# Antibody Fv variants against an HTH luxR-type domain-containing protein

The target was an HTH luxR-type domain-containing protein from Eubacteriales.

Target sequence: MLTRSEVVVSKSHYNEIANKYKLTKRERQLGFLKLAGFSNYRITQCYGISVMTVKKHFTHIYEKMFVHGRKEFVQLFEEEIKIV

Starting Fv, numbered sequentially along each chain: VH: QVQLVQSGAEVKKPGSSVKVSCKASGGFSSFYSIHWVRQAPGQGLEWMGEIFDFVELIDYNQRFKGRVTITADESTSTAYMELSSLRSEDTAVYYCARGNYGTTSGAMDIWGQGTLVTVSS VL: DIVMTQTPLSLSVTPGQPASISCRSSQSLLDSNGNTLLHWYLQKPGQSPQLLIYEVSNRFSGVPDRFSGSGSGTDFTLKISRVEAEDVGVYYCMQLFTVQRTFGQGTKLEIK

Modelled complex:
Amino acid sequence: MLTRSEVVVSKSHYNEIANKYKLTKRERQLGFLKLAGFSNYRITQCYGISVMTVKKHFTHIYEKMFVHGRKEFVQLFEEEIKIV
Amino acid sequence: QVQLVQSGAEVKKPGSSVKVSCKASGGFSSFYSIHWVRQAPGQGLEWMGEIFDFVELIDYNQRFKGRVTITADESTSTAYMELSSLRSEDTAVYYCARGNYGTTSGAMDIWGQGTLVTVSS
Amino acid sequence: DIVMTQTPLSLSVTPGQPASISCRSSQSLLDSNGNTLLHWYLQKPGQSPQLLIYEVSNRFSGVPDRFSGSGSGTDFTLKISRVEAEDVGVYYCMQLFTVQRTFGQGTKLEIK
Repeated sequence: MLTRSEVVVSKSHYNEIANKYKLTKRERQLGFLKLAGFSNYRITQCYGISVMTVKKHFTHIYEKMFVHGRKEFVQLFEEEIKIV
Repeated sequence: QVQLVQSGAEVKKPGSSVKVSCKASGGFSSFYSIHWVRQAPGQGLEWMGEIFDFVELIDYNQRFKGRVTITADESTSTAYMELSSLRSEDTAVYYCARGNYGTTSGAMDIWGQGTLVTVSS
Repeated sequence: DIVMTQTPLSLSVTPGQPASISCRSSQSLLDSNGNTLLHWYLQKPGQSPQLLIYEVSNRFSGVPDRFSGSGSGTDFTLKISRVEAEDVGVYYCMQLFTVQRTFGQGTKLEIK
């Protein structure tokens, strides 16, 4: 089950965070889907890419954002939005 | 709140095309996608496709392969579904619906009023 | 495509009595995150469909608590504890597990 967050991410706010961490267009698309609760399997089906390619993209995303996996990735967005 | 308002009913001849619009009054934001679903007279619901514009995803029901084109225009907050090479069995009510990935796991939580397309010779 | 099979296709219920609608999928709807992507819709006469239940058992906003959903894997059930006149219409289950989204064939609920 997806762990639901009360965090509401607007398109413009998500793009601000993505720009801050210099995410590529593909990286920001995949990051957005991860926040929307898409599994890696659903992402592979959406874009017709392999699970290994998806995992490589998230490795780069996590490195750019200085986090260690999905849990910290989601927490980072909760923290960035919480101040509002 | 968001409302989905669709274009009006159409009468078409076999072999022609129809393009139905779906305007989101609250805009295309965040975790929202637009589905297209049709219902032939006396029949059940049939999924036609989905556009998730922010992430550049468009998916089609394989039964319509090559005949359906789904697009969106963010500047007008309007999605479109075009069905080509119309046949009499394409006579149906065509719905757009919002898929909400923020709260309902992509379930269609807001529906347009429907657009009747009648294909007759 | 995942085939969604609803039973019964039609039922007639005395007001105040319970109703139960079954939906079976041709394969499991459980994703790798642990979510089961099965939703229920109601189409009242002359209206657009409306969301009732998402992810098996979560009532959508404004849906009365007499509606409940349950199930797992491939077998799912929508229950109405006490049917009211406003509950008439056609009930559909739908899966979002695969890109090829599919609906059940619908269950028509009538008051006798």

All structures and binding outcomes came from computation, and none was measured.

## CDR-H2 and CDR-L1

The first candidate carried VH L57N, replacing a leucine that lay against target Cys46 and Tyr47. It ranked worse than the starting design, which remained the baseline. The asparagine kept Cys46 but lost Tyr47, suggesting that a polar amide served this patch less well, despite a new salt bridge between VH Asp59 and target Arg42.

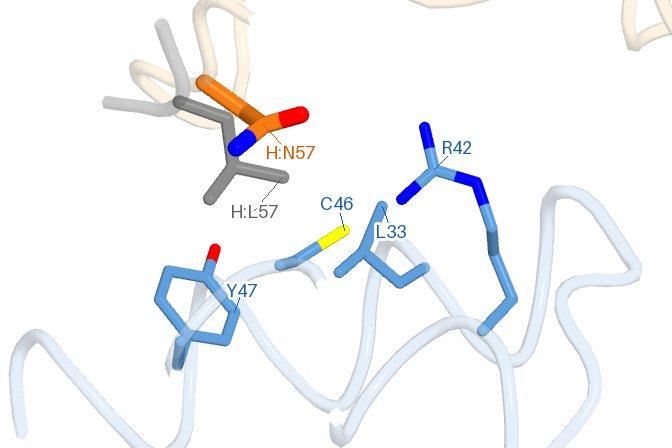
VH L57N with target Leu33, Arg42, Cys46 and Tyr47, showing the old side chain in gray, the new one in orange and target residues in blue. These views use one predicted model apiece and draw its polar contacts as dashes; some don't hold up in repeat predictions, and the text doesn't count them.

The next candidate combined VH E56M, VH L57I and VL L37V. On the target, the original residues had respectively formed a salt bridge with Lys25, touched Cys46 and Tyr47, and rested on Arg42. The predicted effect was negative. The methionine met Lys25 without pairing its charge, the isoleucine added target Leu33, and the valine made no lasting contact. Either lost interaction could have contributed, but the swaps were not separated.

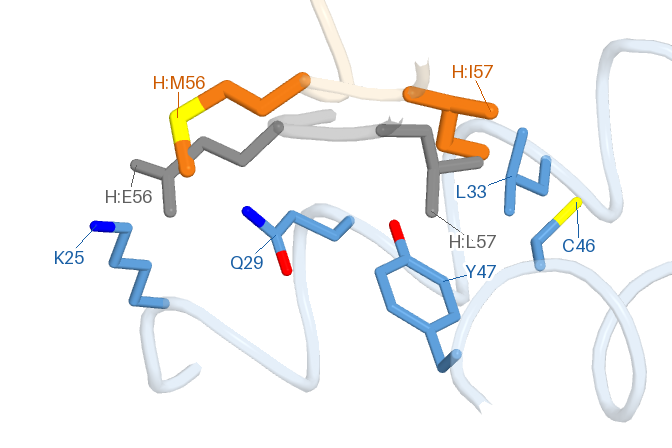
VH L57I and E56M with target Lys25, Gln29, Leu33, Cys46 and Tyr47.

VL S32E changed a serine that only grazed target Ser39. This candidate was predicted to bind more tightly and became the baseline. The glutamate lay against target Ser39 and Asn40, hydrogen-bonding to the Asn40 side chain and the backbone of Asn40 and Tyr41. Its length probably brought a carboxylate within reach of donors too distant for serine.

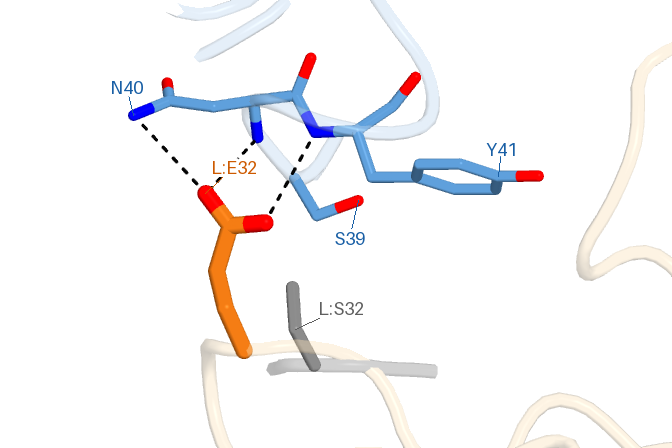
VL S32E with target Ser39, Asn40 and Tyr41.

## VH contacts around target Phe32

In CDR-H1, VH F31L removed an aromatic ring that touched target Phe32 and Ala36. The candidate ranked worse and was set aside. Leucine retained both partners, so the contacts did not explain the decline.

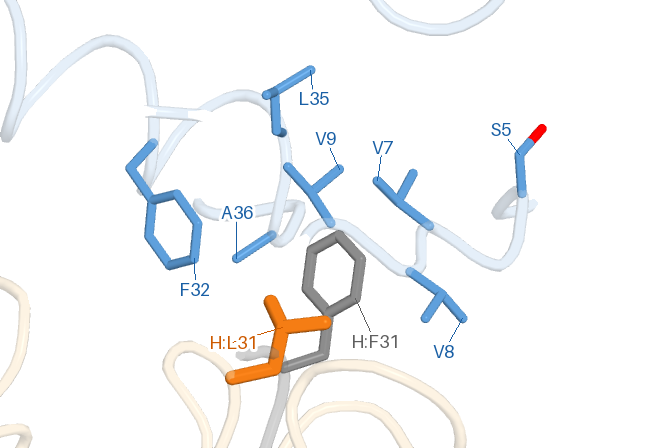
VH F31L with target Ser5, Val7, Val8, Val9, Phe32, Leu35 and Ala36.

The neighboring swap, VH S30P, replaced a serine that contacted target Val9 and Phe32 and hydrogen-bonded to the Val9 backbone. Its predicted effect was positive, and it was carried forward. Proline gave up the hydrogen bond and sat against target Lys11 and Phe32. Its ring may have compensated by offering nonpolar surface and restricting the loop's motion.

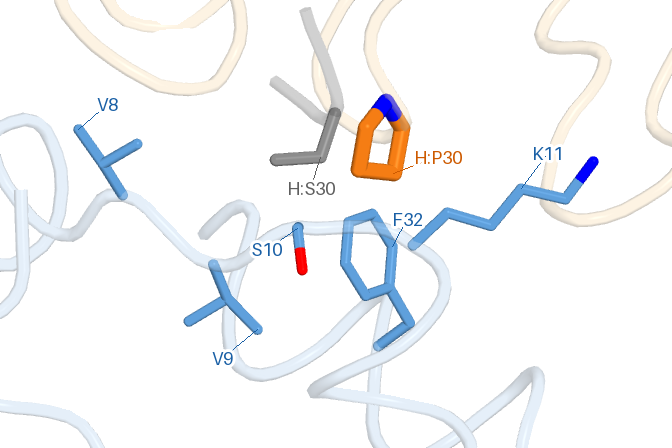
VH S30P with target Val8, Val9, Ser10, Lys11 and Phe32.

VH V55L lengthened a CDR-H2 side chain nestled against target Gln29, Phe32 and Leu33. The candidate was predicted to bind far more weakly and was dropped. Leucine no longer touched Gln29, while VH Phe52 lost target Leu33 and VL Glu32 lost its bond to the target Tyr41 backbone. The site appeared to suit a compact, beta-branched residue, with the longer one disturbing the wider fit.

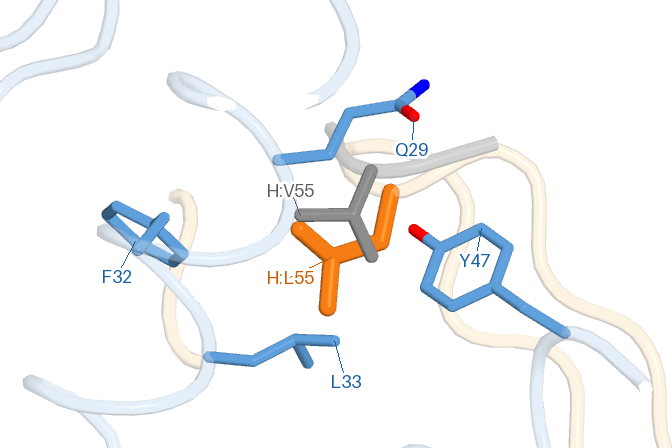
VH V55L with target Gln29, Phe32, Leu33 and Tyr47.

## CDR-L1 around target Ser39

VL E32L exchanged the glutamate that touched target Ser39 and hydrogen-bonded to Asn40 and Tyr41. It ranked far worse, so the baseline kept glutamate. Leucine merely brushed Ser39, and the hydrogen bonds were gone. Together with the serine comparison, this implied that the position needed both reach and hydrogen-bond acceptors.

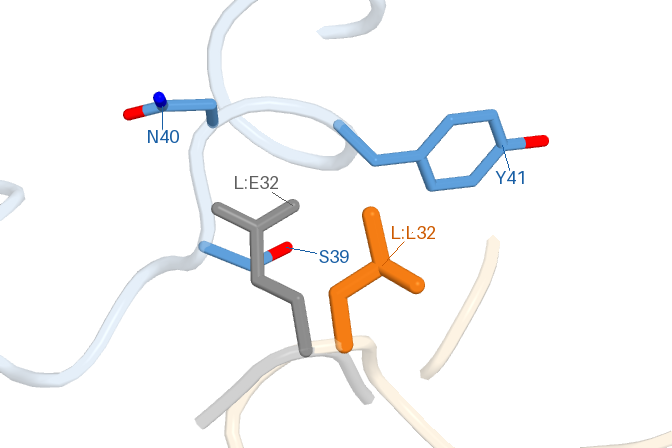
VL E32L with target Ser39, Asn40 and Tyr41.

VL N33D placed a negative charge where asparagine had made only glancing contact with target Gly37, Phe38, Ser39 and Arg70. Predicted binding was essentially unchanged, and the baseline stood. The aspartate settled against Ser39 but formed no salt bridge with Arg70, which may be why the charge added little.

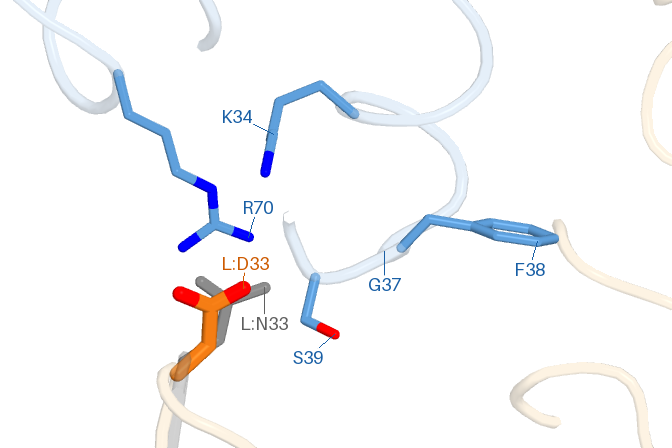
VL N33D with target Lys34, Gly37, Phe38, Ser39 and Arg70.

In VL D31T, threonine replaced an aspartate resting on target Ser39. The predicted effect was neutral, and the swap was not retained. Threonine only skimmed Ser39, while VL Asn33 gained a hydrogen bond to the target Gly37 backbone and the VH Val55 backbone gained one to target Gln29. Either the aspartate mattered little or these gains offset its loss.

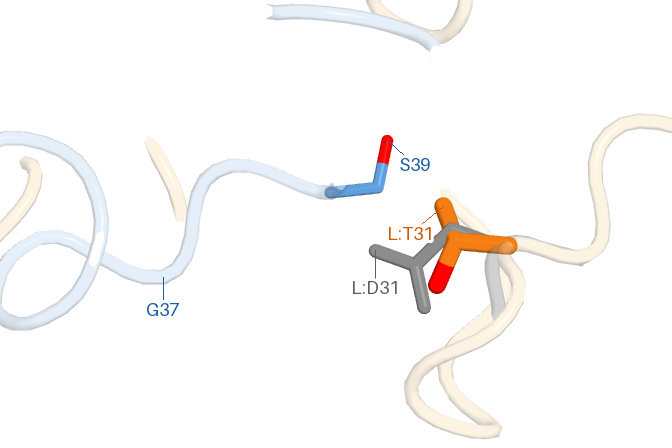
VL D31T with target Gly37 and Ser39.

## VH loops at the target's N-terminal segment

VH G102A added a methyl group to a CDR-H3 glycine in marginal contact with target Arg4 through Val7. The candidate ranked about level with the baseline, which stayed in place. Alanine remained at the fringe of target Arg4, Ser5 and Val8, so it probably buried little additional surface.

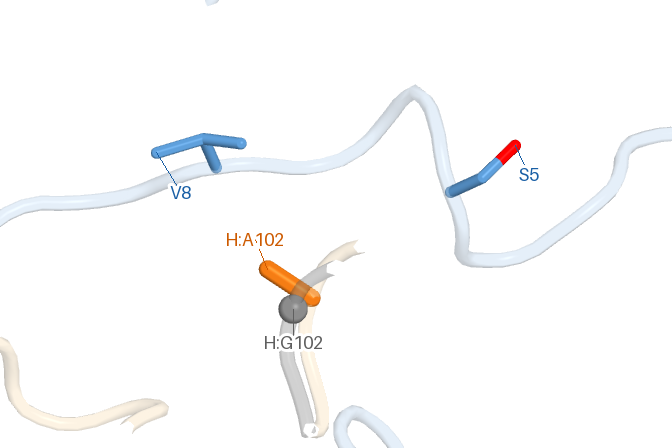
VH G102A with target Ser5 and Val8.

VH F31L was then tested on the baseline containing VH Pro30, where the phenylalanine spanned target Val8, Val9, Phe32, Leu35 and Ala36. This candidate was predicted to bind more weakly and was not kept. Leucine picked up target Val7 but lost Val8 and Leu35. The decline in both backgrounds suggested that the broad ring covered this hydrophobic surface better.

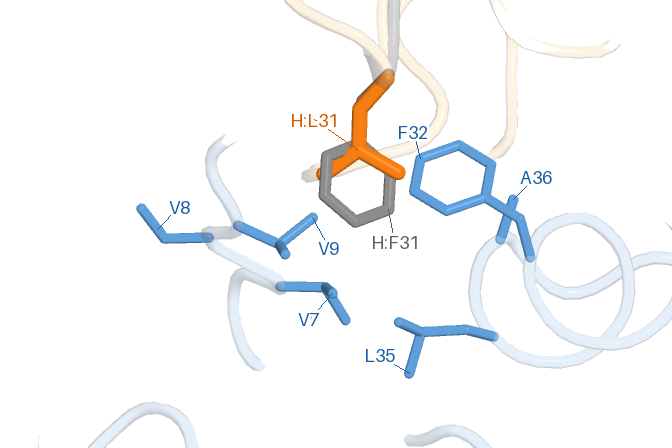
VH F31L in the VH Pro30 background, with target Val7, Val8, Val9, Phe32, Leu35 and Ala36.

## CDR-H2 and CDR-L3

One candidate brought together VH F52S, VL D31N and VL N35H. VH Phe52 had contacted target Phe32, Leu33, Ala36 and Phe38, VL Asp31 had touched target Ser39, and VL Asn35 had no consistent target partner. The combination ranked far worse and was discarded. The complex could not be modelled reliably, leaving the new contacts unknown. Removing a ring from a hydrophobic cluster was a plausible cause, although no swap was tested alone.

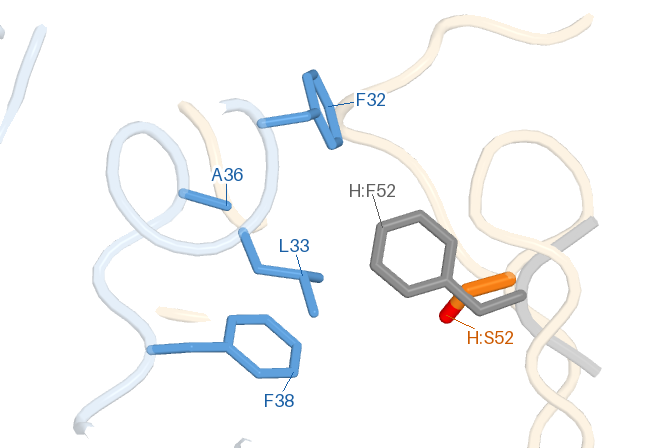
VH F52S with target Phe32, Leu33, Ala36 and Phe38.

Another candidate joined VH G102A with VL L96S and VL V99P. The glycine had grazed the target's N-terminal segment, the leucine's backbone had hydrogen-bonded to target Arg42, and the valine had met target Gln45 through packing and a backbone hydrogen bond. The predicted effect was positive, and all three swaps entered the baseline.

The alanine stayed peripheral, and the serine preserved the Arg42 bond. The proline lost the Gln45 hydrogen bond but lay across target Arg42, Gln45 and Cys46. Because G102A alone had been neutral, the CDR-L3 pair seemed the likelier source of the gain, perhaps through broader packing, but individual contributions were unresolved.

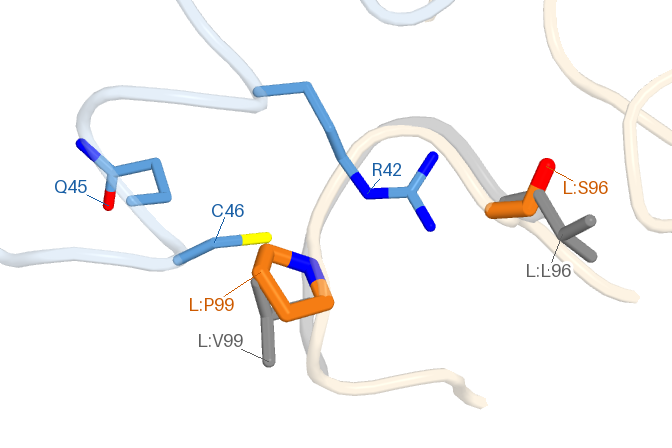
VL V99P and L96S with target Arg42, Gln45 and Cys46.

VH L57F put an aromatic ring in place of the leucine touching target Cys46 and Tyr47. Binding was predicted to be weaker, and leucine was retained. Like asparagine, phenylalanine contacted Cys46 but not Tyr47, suggesting that hydrophobicity was insufficient without a matching shape.

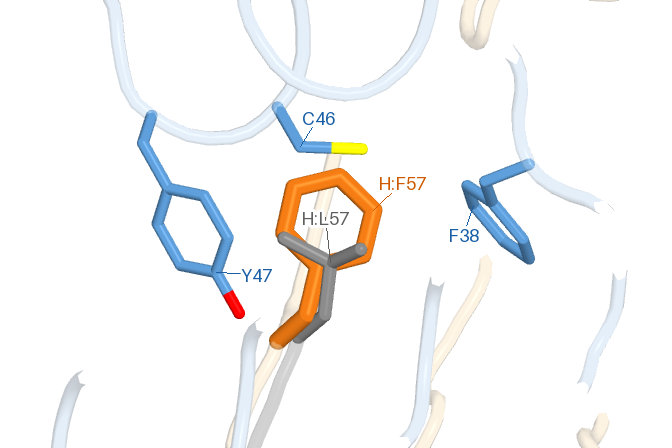
VH L57F with target Phe38, Cys46 and Tyr47.

VL F97L replaced a CDR-L3 phenylalanine that leaned on target Tyr41. The candidate ranked about the same, and the baseline was kept. Leucine also reached Tyr41, so an aliphatic side chain apparently sufficed for this contact.

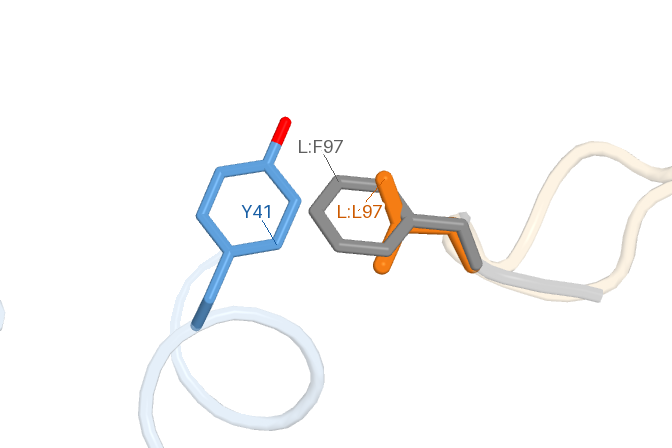
VL F97L with target Tyr41.

## The interface as a whole

The best design carried VH S30P and G102A together with VL S32E, L96S and V99P. It ranked far better than the starting Fv, and its interface was predicted with confidence.

Final Fv: VH: QVQLVQSGAEVKKPGSSVKVSCKASGGFSPFYSIHWVRQAPGQGLEWMGEIFDFVELIDYNQRFKGRVTITADESTSTAYMELSSLRSEDTAVYYCARGNYATTSGAMDIWGQGTLVTVSS VL: DIVMTQTPLSLSVTPGQPASISCRSSQSLLDENGNTLLHWYLQKPGQSPQLLIYEVSNRFSGVPDRFSGSGSGTDFTLKISRVEAEDVGVYYCMQSFTPQRTFGQGTKLEIK

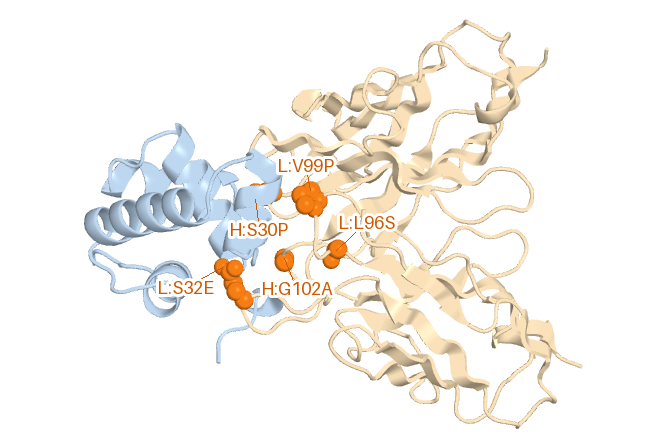
The final complex, with the target in pale blue, the binder in pale orange and side chains differing from the start as orange spheres.

The predictions favored a closely fitted hydrophobic VH surface over target Phe32 and its neighbors. This meant an aromatic ring at VH 31, a compact valine at VH 55, leucine at VH 57 to reach target Tyr47, and proline over serine at VH 30. VH Phe52, Phe54 and Tyr101 extended that surface, flanked by salt bridges from VH Glu56 to target Lys25 and VH Glu74 to target Lys11, although none of these was varied alone.

On VL, the clearest predicted preference was for glutamate at position 32, hydrogen-bonding around target Asn40. VL Ser96 and Pro99, near target Arg42, were favored as a set with VH Ala102. VL 31, 33 and 97 each tolerated the single swap tested.

The predictions argued against leucine at VH 31, VH 55 or VL 32, and against asparagine or phenylalanine at VH 57. Less directly, the combined swaps cautioned against removing the VH Phe52 ring, the VH Glu56 charge or the reach of VL Leu37.